The binder covers a surface of the target, a DUF6924 domain-containing protein from Mycena, that is made of short helices, the loops beside them and an extended stretch near the C-terminus. All structures and binding outcomes here come from computation, not measurement.

Target sequence: MSRPVPLYTTSSEVSDGLIEELQATFHSAPSSPPPGLIQHVPNSDWAIGSSPTDILKRHRQDHIREFAAKPLVILDDQTVRDKTVLLVEPRLGEDGAPLQPIDARSLRFEPSTVSVTAMNLKISNQSIEELEYHVDQDGIWREFRKIDS

Starting binder, a 64-residue minibinder: DRERRRLELLQRYADRALERIERNPDDVGYLWFYGSRETNEQVYVRYDPEERELRVELYEKPDR

Predicted structure:
């Protein structure tokens, strides 16, 4: 198994129960990547109250031996309210490496789309910049509908 | 026209998926999607290693 996608929480209101519910929802579609793709980073209480950029900086310094360098899955205060999830990746420079200083690009996703999206971001098949084009008017990226067979 | 465009999208992204499978065989078995910024369409591609089958489907986003 390749390195999993890291999950962080930034709100103390995110319970273990909510994390478990969302993990199930992440993988609820029949064609989803297998469970285990997205794993809560151990000993990550420091992320509570932190910005996506700060988490990205620390993640890339401390956790990329065990976790994918991108994307991050972040559960925050909005997640508690509406169960939507923030995905984060570094903005890239001309050479394809993350900008220095690190700058985060993020987009909010309906939870049933998270596992497929995270996998596509991890393998660089898609980028958040590309996904932004199809975000709904409320700022949440939601699944496209299958065209008839 | 629309049908021709859709077939071309399906063929293009099926070819890209096959190239990725060949380069990165350990990443197989996951759903990939590819989109165009110019249209409301995405191609969803999945390789099933047990069935040795590439499934390619067309999806669309409702108008905003």

Every swap is made in the binder, and each variant is built from and compared with the incumbent, the best design so far.

## R6V, R37F and P62W

Binder Arg6, in the helix, rests on target Ile147, while loop residues Arg37 and Pro62 lie against target Tyr133 and Arg145. Does the R6V, R37F, P62W variant lose predicted affinity? Yes, it does. It cannot be placed reliably on the target, and no single swap can be blamed.

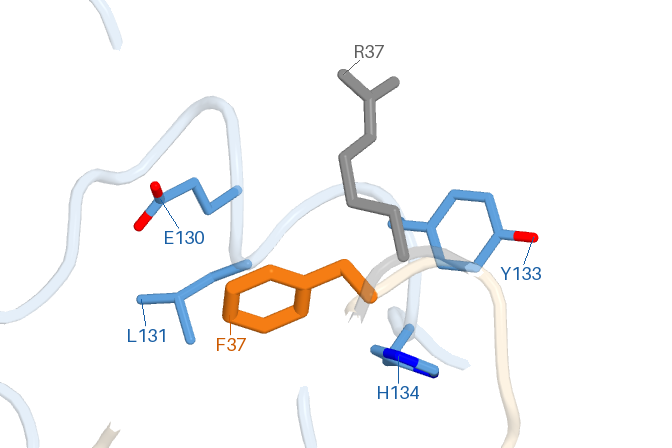
R37F is shown near target Glu130, Leu131, Tyr133 and His134, with the old side chain gray, the new one orange and target residues blue. In every panel, a dashed line is a polar contact in that particular model; the description keeps to bonds found in a majority of the models.

## Y30T

Binder Tyr30, in a loop, leans on target Pro33, Pro34 and Met119. How would you characterise the effect of Y30T? Neutral: predicted binding is about the same, and the incumbent stays. Threonine keeps Met119 but misses the prolines, suggesting that they contribute little.

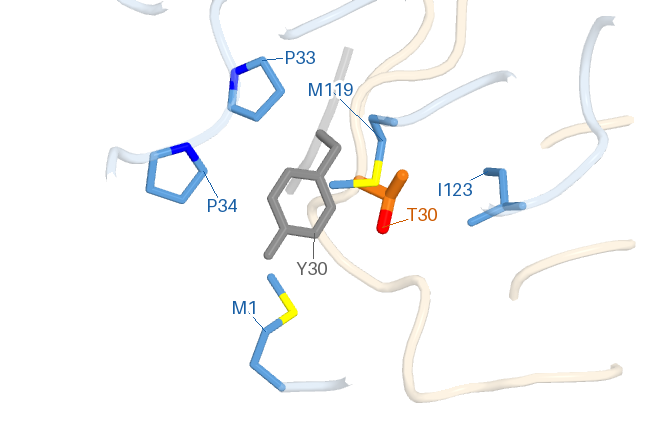
Y30T is shown with target Pro33, Pro34, Met119 and Ile123.

## K61V

Binder Lys61, in the loop after the third strand, forms a salt bridge with target Asp136, hydrogen-bonds to the backbone of His134 and Arg142, and lies against Phe144. How is binding affected by K61V? Negatively, the prediction says, and the binder's position becomes uncertain. Short, uncharged valine can supply none of those polar bonds, which may explain the loss.

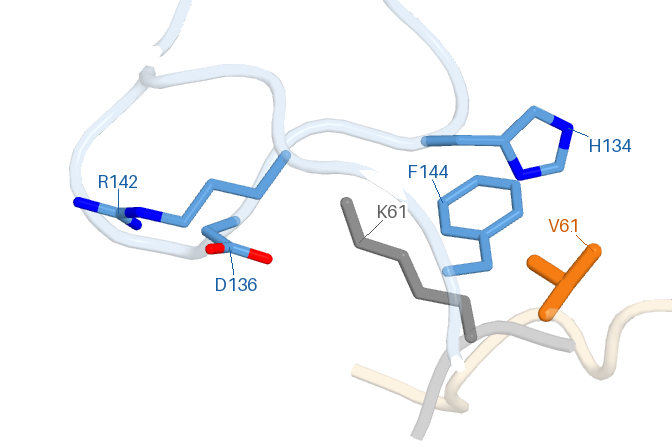
K61V is shown with target His134, Asp136, Arg142 and Phe144.

## K61L

K61L puts leucine in place of the same lysine, which touches target His134, Asp136, Arg142 and Phe144. Is this a gain, a loss or neutral? A predicted loss, with no dependable docking. Leucine better mimics lysine's hydrocarbon stem, but that apparently cannot replace the charged tip.

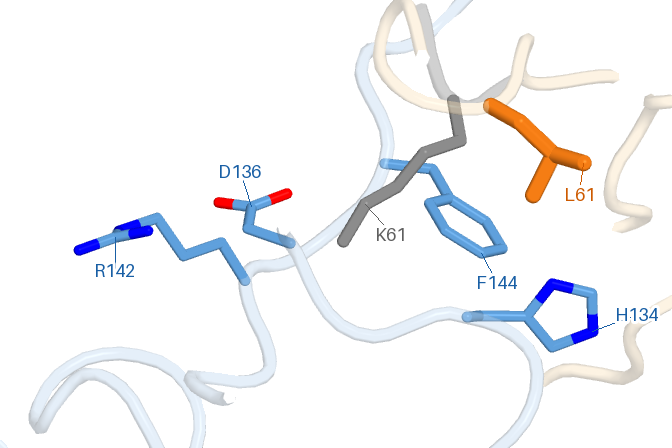
K61L is shown with target His134, Asp136, Arg142 and Phe144.

## K61S

K61S offers a small hydroxyl in place of the amine that pairs with target Asp136. Will the target be bound less tightly? Yes, less tightly in the model, which finds no settled arrangement. With valine, leucine and serine all falling short, the site probably needs both reach and positive charge.

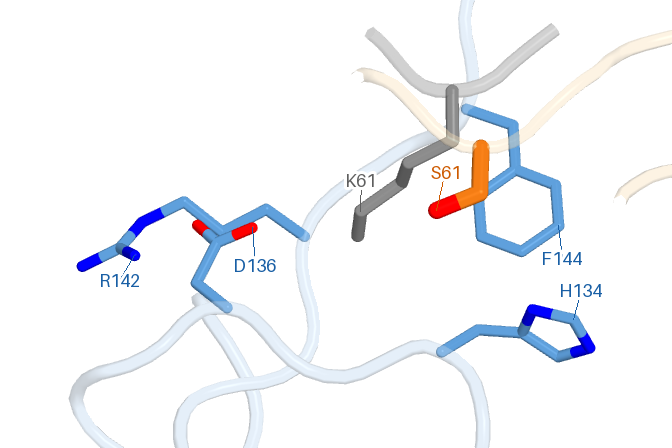
K61S is shown with target His134, Asp136, Arg142 and Phe144.

## L10K, W32L and Y59F

Binder Leu10, in the helix, has no steady target partner. Trp32, on the first strand, meets target Ile123, and Tyr59, on the third, lies along target Phe144, Arg145 and Lys146. With L10K, W32L and Y59F, would this be a poorer binder? No, a better one by prediction, and it becomes the incumbent.

Lys10 also makes no lasting contact, and Phe59 keeps tyrosine's partners. Leu32 touches target Gln126, and its backbone hydrogen-bonds to Asn120, Asn125 and Gln126. Elsewhere, binder Arg2 replaces Arg6 on target Ile147, binder Asn24 replaces Arg20 on target Ile123, and binder Asp27 bonds to target Ser2. A smaller residue 32 may let the strand settle differently, but the credit cannot be divided among the swaps.

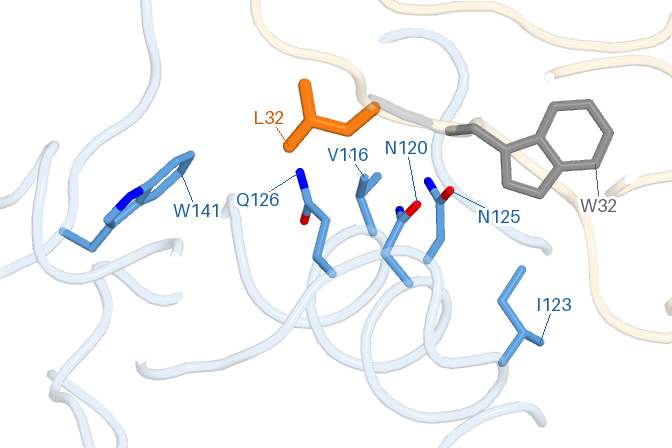
W32L is shown with target Asn120, Ile123, Asn125 and Gln126.

## Y44R

Binder Tyr44, on the second strand, makes no consistent contact with the target. Does the Y44R variant lose affinity? Yes, the predicted loss is large, and no trustworthy complex emerges. The contacts do not explain why.

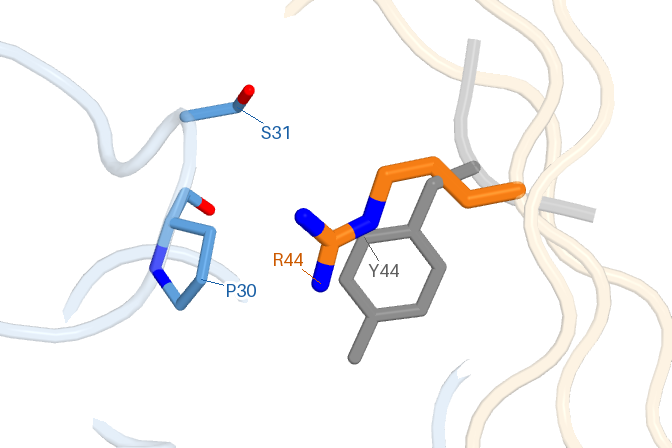
Y44R, laid onto the incumbent's pose, is shown with target Pro30 and Ser31.

## D27E, L32F and R46E

Binder Asp27, in a loop, bonds to target Ser2, forms a salt bridge with Lys122 and touches Ile123. Binder Leu32 sits against target Gln126 with its backbone bonded to the target, and Arg46, on the second strand, bonds to target Ser31. What is the effect of D27E, L32F and R46E? Strongly unfavourable: predicted binding suffers and the docking is unresolved. Renewed bulk at 32 or reversed charge at 46 could be responsible, but neither is isolated.

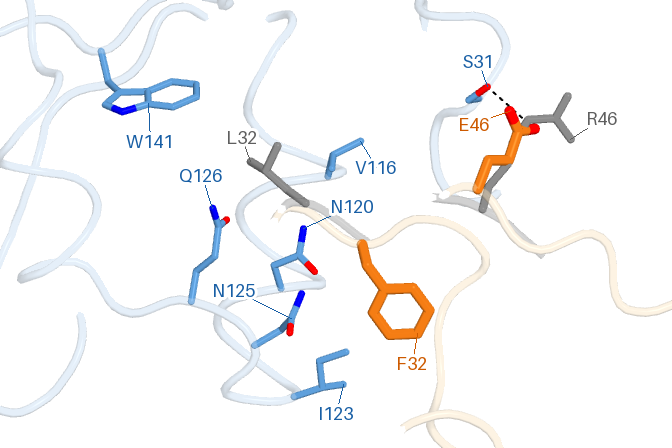
L32F and R46E are shown with target Ser31, Asn120, Ile123, Asn125 and Gln126.

## G29Y

Binder Gly29, in the loop before the first strand, only grazes target Pro33 and Met119. How does G29Y affect binding? Negatively, as computed, leaving the placement in doubt. The loop may need glycine's flexibility or lack room for a large side chain.

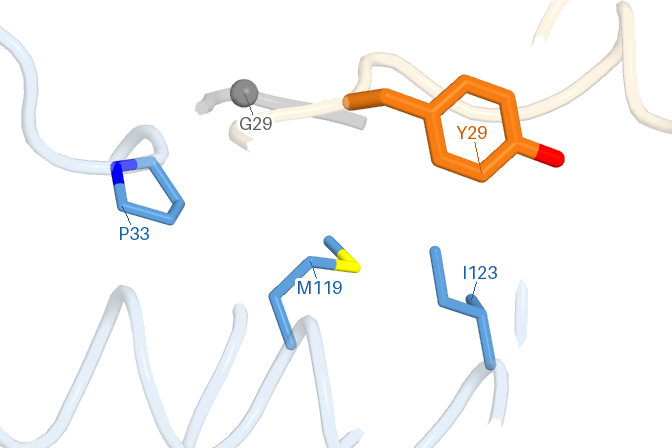
G29Y is shown with target Pro33, Met119 and Ile123.

## G29L, N40D and E57P

Binder Gly29 brushes target Pro33 and Met119, loop residue Asn40 brushes target His134 and Phe144, and Glu57, on the third strand, rests on target Lys146. Do G29L, N40D and E57P amount to a gain, a loss or no change? A large predicted loss, without a credible bound position. Proline lacks a backbone NH and could disturb the strand, and glycine is again removed, but the causes cannot be separated.

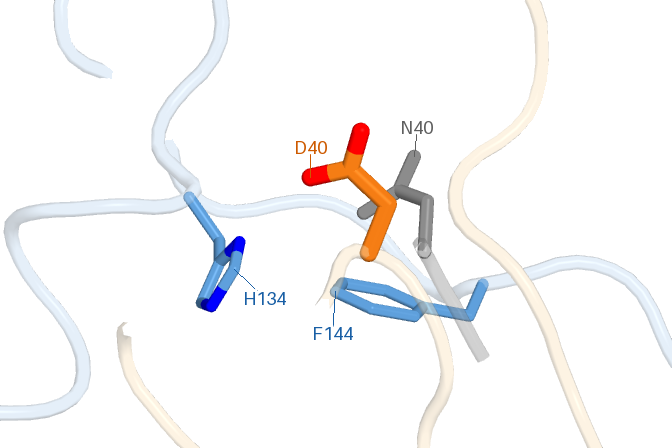
N40D is shown with target His134 and Phe144.

## G35F

Binder Gly35, on the first strand, has no persistent target contact. Will the target be bound less tightly after G35F? Yes, much less tightly by prediction, with no firm placement. Contacts offer no explanation, though a phenyl ring might crowd the fold or the interface.

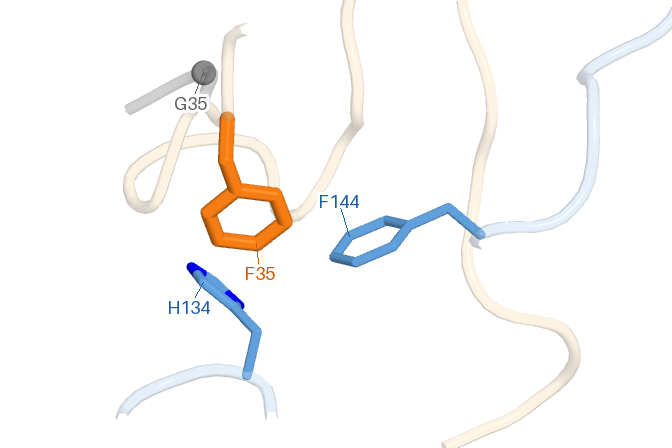
G35F, laid onto the incumbent's pose, is shown with target His134 and Phe144.

## R20F

Binder Arg20, in the helix, now touches and hydrogen-bonds to target Asn125. Suppose R20F were present: would the binder be poorer? No, it is predicted to be far better, and it becomes the incumbent.

Phe20 lies against target Ile123 and Asn125, and the binder shifts. Binder Arg16 gains a salt bridge with target Glu130, while binder Arg6 and Tyr30 meet target Ile147 and Met119, respectively. The contacts gained earlier by binder Arg2 and Asn24, and Asp27's bond to target Ser2, disappear. Covering the nonpolar Ile123 with a ring is probably worth more than arginine's hydrogen bond.

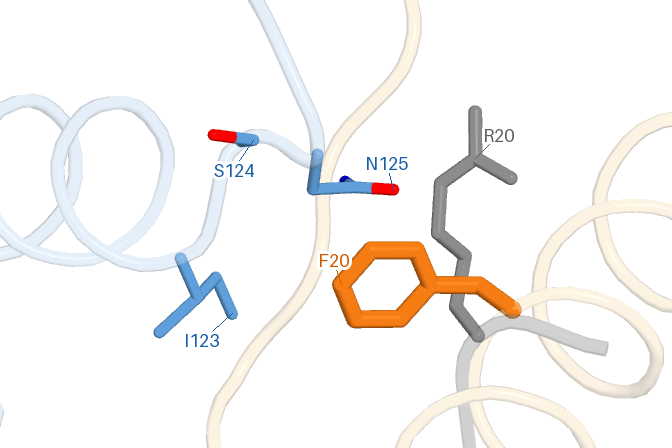
R20F is shown with target Ile123, Ser124 and Asn125, with the old binder laid onto the new pose.

## R6N, S36D and Q42L

Binder Arg6 rests on target Ile147, loop residue Ser36 bonds through its backbone to target His134, and Gln42, on the second strand, meets target Trp141 and Phe144. Does the R6N, S36D, Q42L variant lose affinity? Yes, a great deal in the model.

Leu42 keeps both aromatic partners, but Asn6 only skims target Ile147 and Asp148, and Asp36 loses the His134 bond. Binder Asp27 and Tyr30 regain target Ser2 and Pro33, but the salt bridge to target Glu130 goes, as do binder Leu32's contact with target Asn125 and binder Phe33's with target Trp141. The loosening seems widespread and cannot be pinned on one swap.

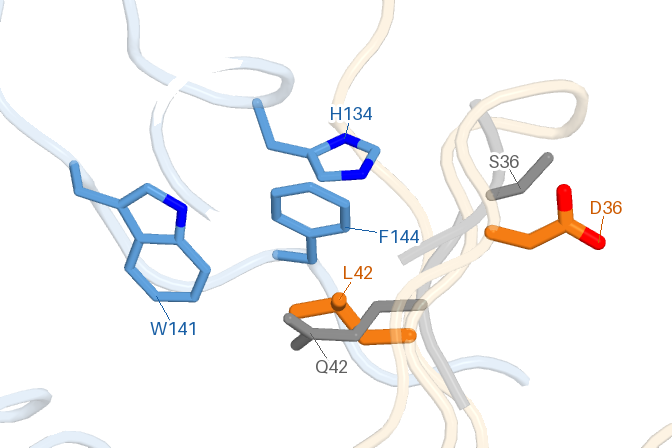
Q42L and S36D are shown with target His134, Trp141 and Phe144.

## K10R, E57Y and K61L

Binder Lys10 has no regular target partner, Glu57 forms a salt bridge with target Lys146, and Lys61 engages target His134, Asp136 and Phe144. What is the effect of K10R, E57Y and K61L? Very unfavourable: predicted binding suffers and the complex is poorly defined. Removing both salt bridges is a plausible cause, though only K61L has been tested alone, on an earlier design.

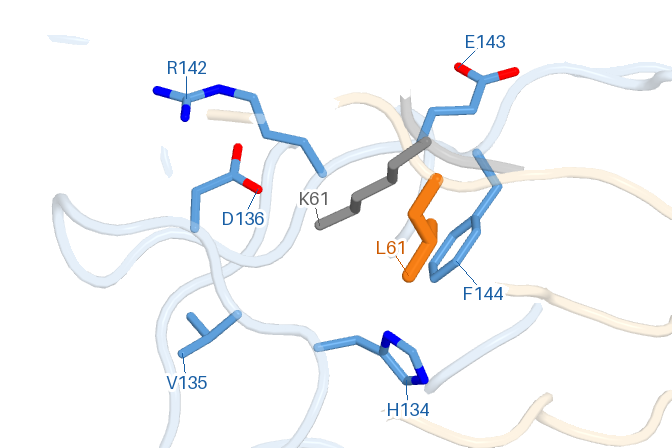
K61L, laid onto the incumbent's pose, is shown with target His134, Asp136, Arg142 and Phe144.

## R6F, Y30W and L31M

Binder Arg6 touches target Ile147, and Tyr30 touches target Met119 and Ile123. Loop residue Leu31 sits on target Val116 and bonds through its backbone to target Asn120. How is binding affected by R6F, Y30W and L31M? Very negatively, by prediction, with no reliable fit. The larger or longer side chains may crowd the loop, but the swaps are not tested separately.

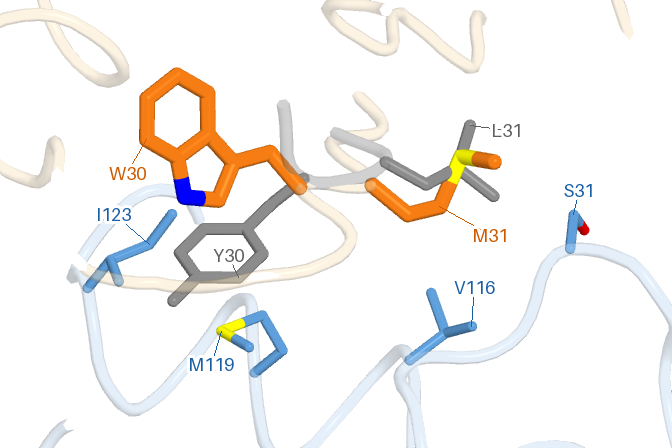
L31M and Y30W are shown with target Ser31, Val116, Met119 and Ile123.

## Y44R with Phe20 present

Binder Tyr44 still has no steady target contact. Is Y44R on this incumbent a gain, a loss or neutral? A predicted gain, and the variant takes over. Arg44 forms a salt bridge with target Glu143, while binder Gln42 leaves target Trp141. The same swap fared far worse earlier, and the two backgrounds differ only by R20F. The shift that came with Phe20 may bring Glu143 within arginine's reach.

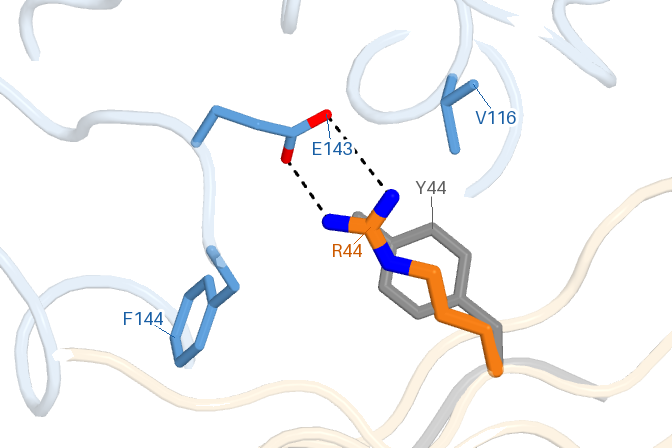
Y44R is shown with target Val116, Glu143 and Phe144.

## What the target wants

The best design carries L10K, R20F, W32L, Y44R and Y59F. It is predicted to bind far better than the starting design, with a confidently modelled interface.

Final sequence: DRERRRLELKQRYADRALEFIERNPDDVGYLLFYGSRETNEQVRVRYDPEERELRVELFEKPDR

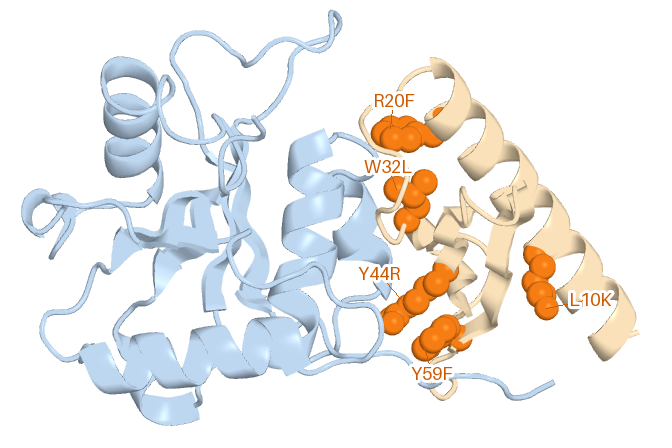
The final complex is shown with the target pale blue, the binder pale orange and the side chains that differ from the start as orange spheres.

The predictions favor a binder that holds two regions. In the first, binder residues 31 and 33 bond through their backbones to target Asn120, Phe33 covers a patch including target Val116, Thr117, Leu131 and Trp141, and Tyr34 bonds to target Asn125. In the second, binder Leu58 and Glu60 pair backbone to backbone with target Ile147 and Arg145, with aromatic Phe59 alongside. Phe33, Tyr34, Leu58 and Glu60 are never varied, so their importance is inferred from contacts alone.

The clearest predicted preferences are an aromatic ring at binder position 20, against target Ile123, and lysine at 61, reaching target Asp136. Arginine at 44, facing target Glu143, helps only in the design with Phe20. Binder Arg16 and Glu57 add complementary charges for target Glu130 and Lys146, and position 30 tolerates threonine.

The predictions disfavor shorter, uncharged residues at 61 and bulky replacements for the glycines at 29 and 35, even though those glycines hardly touch the target.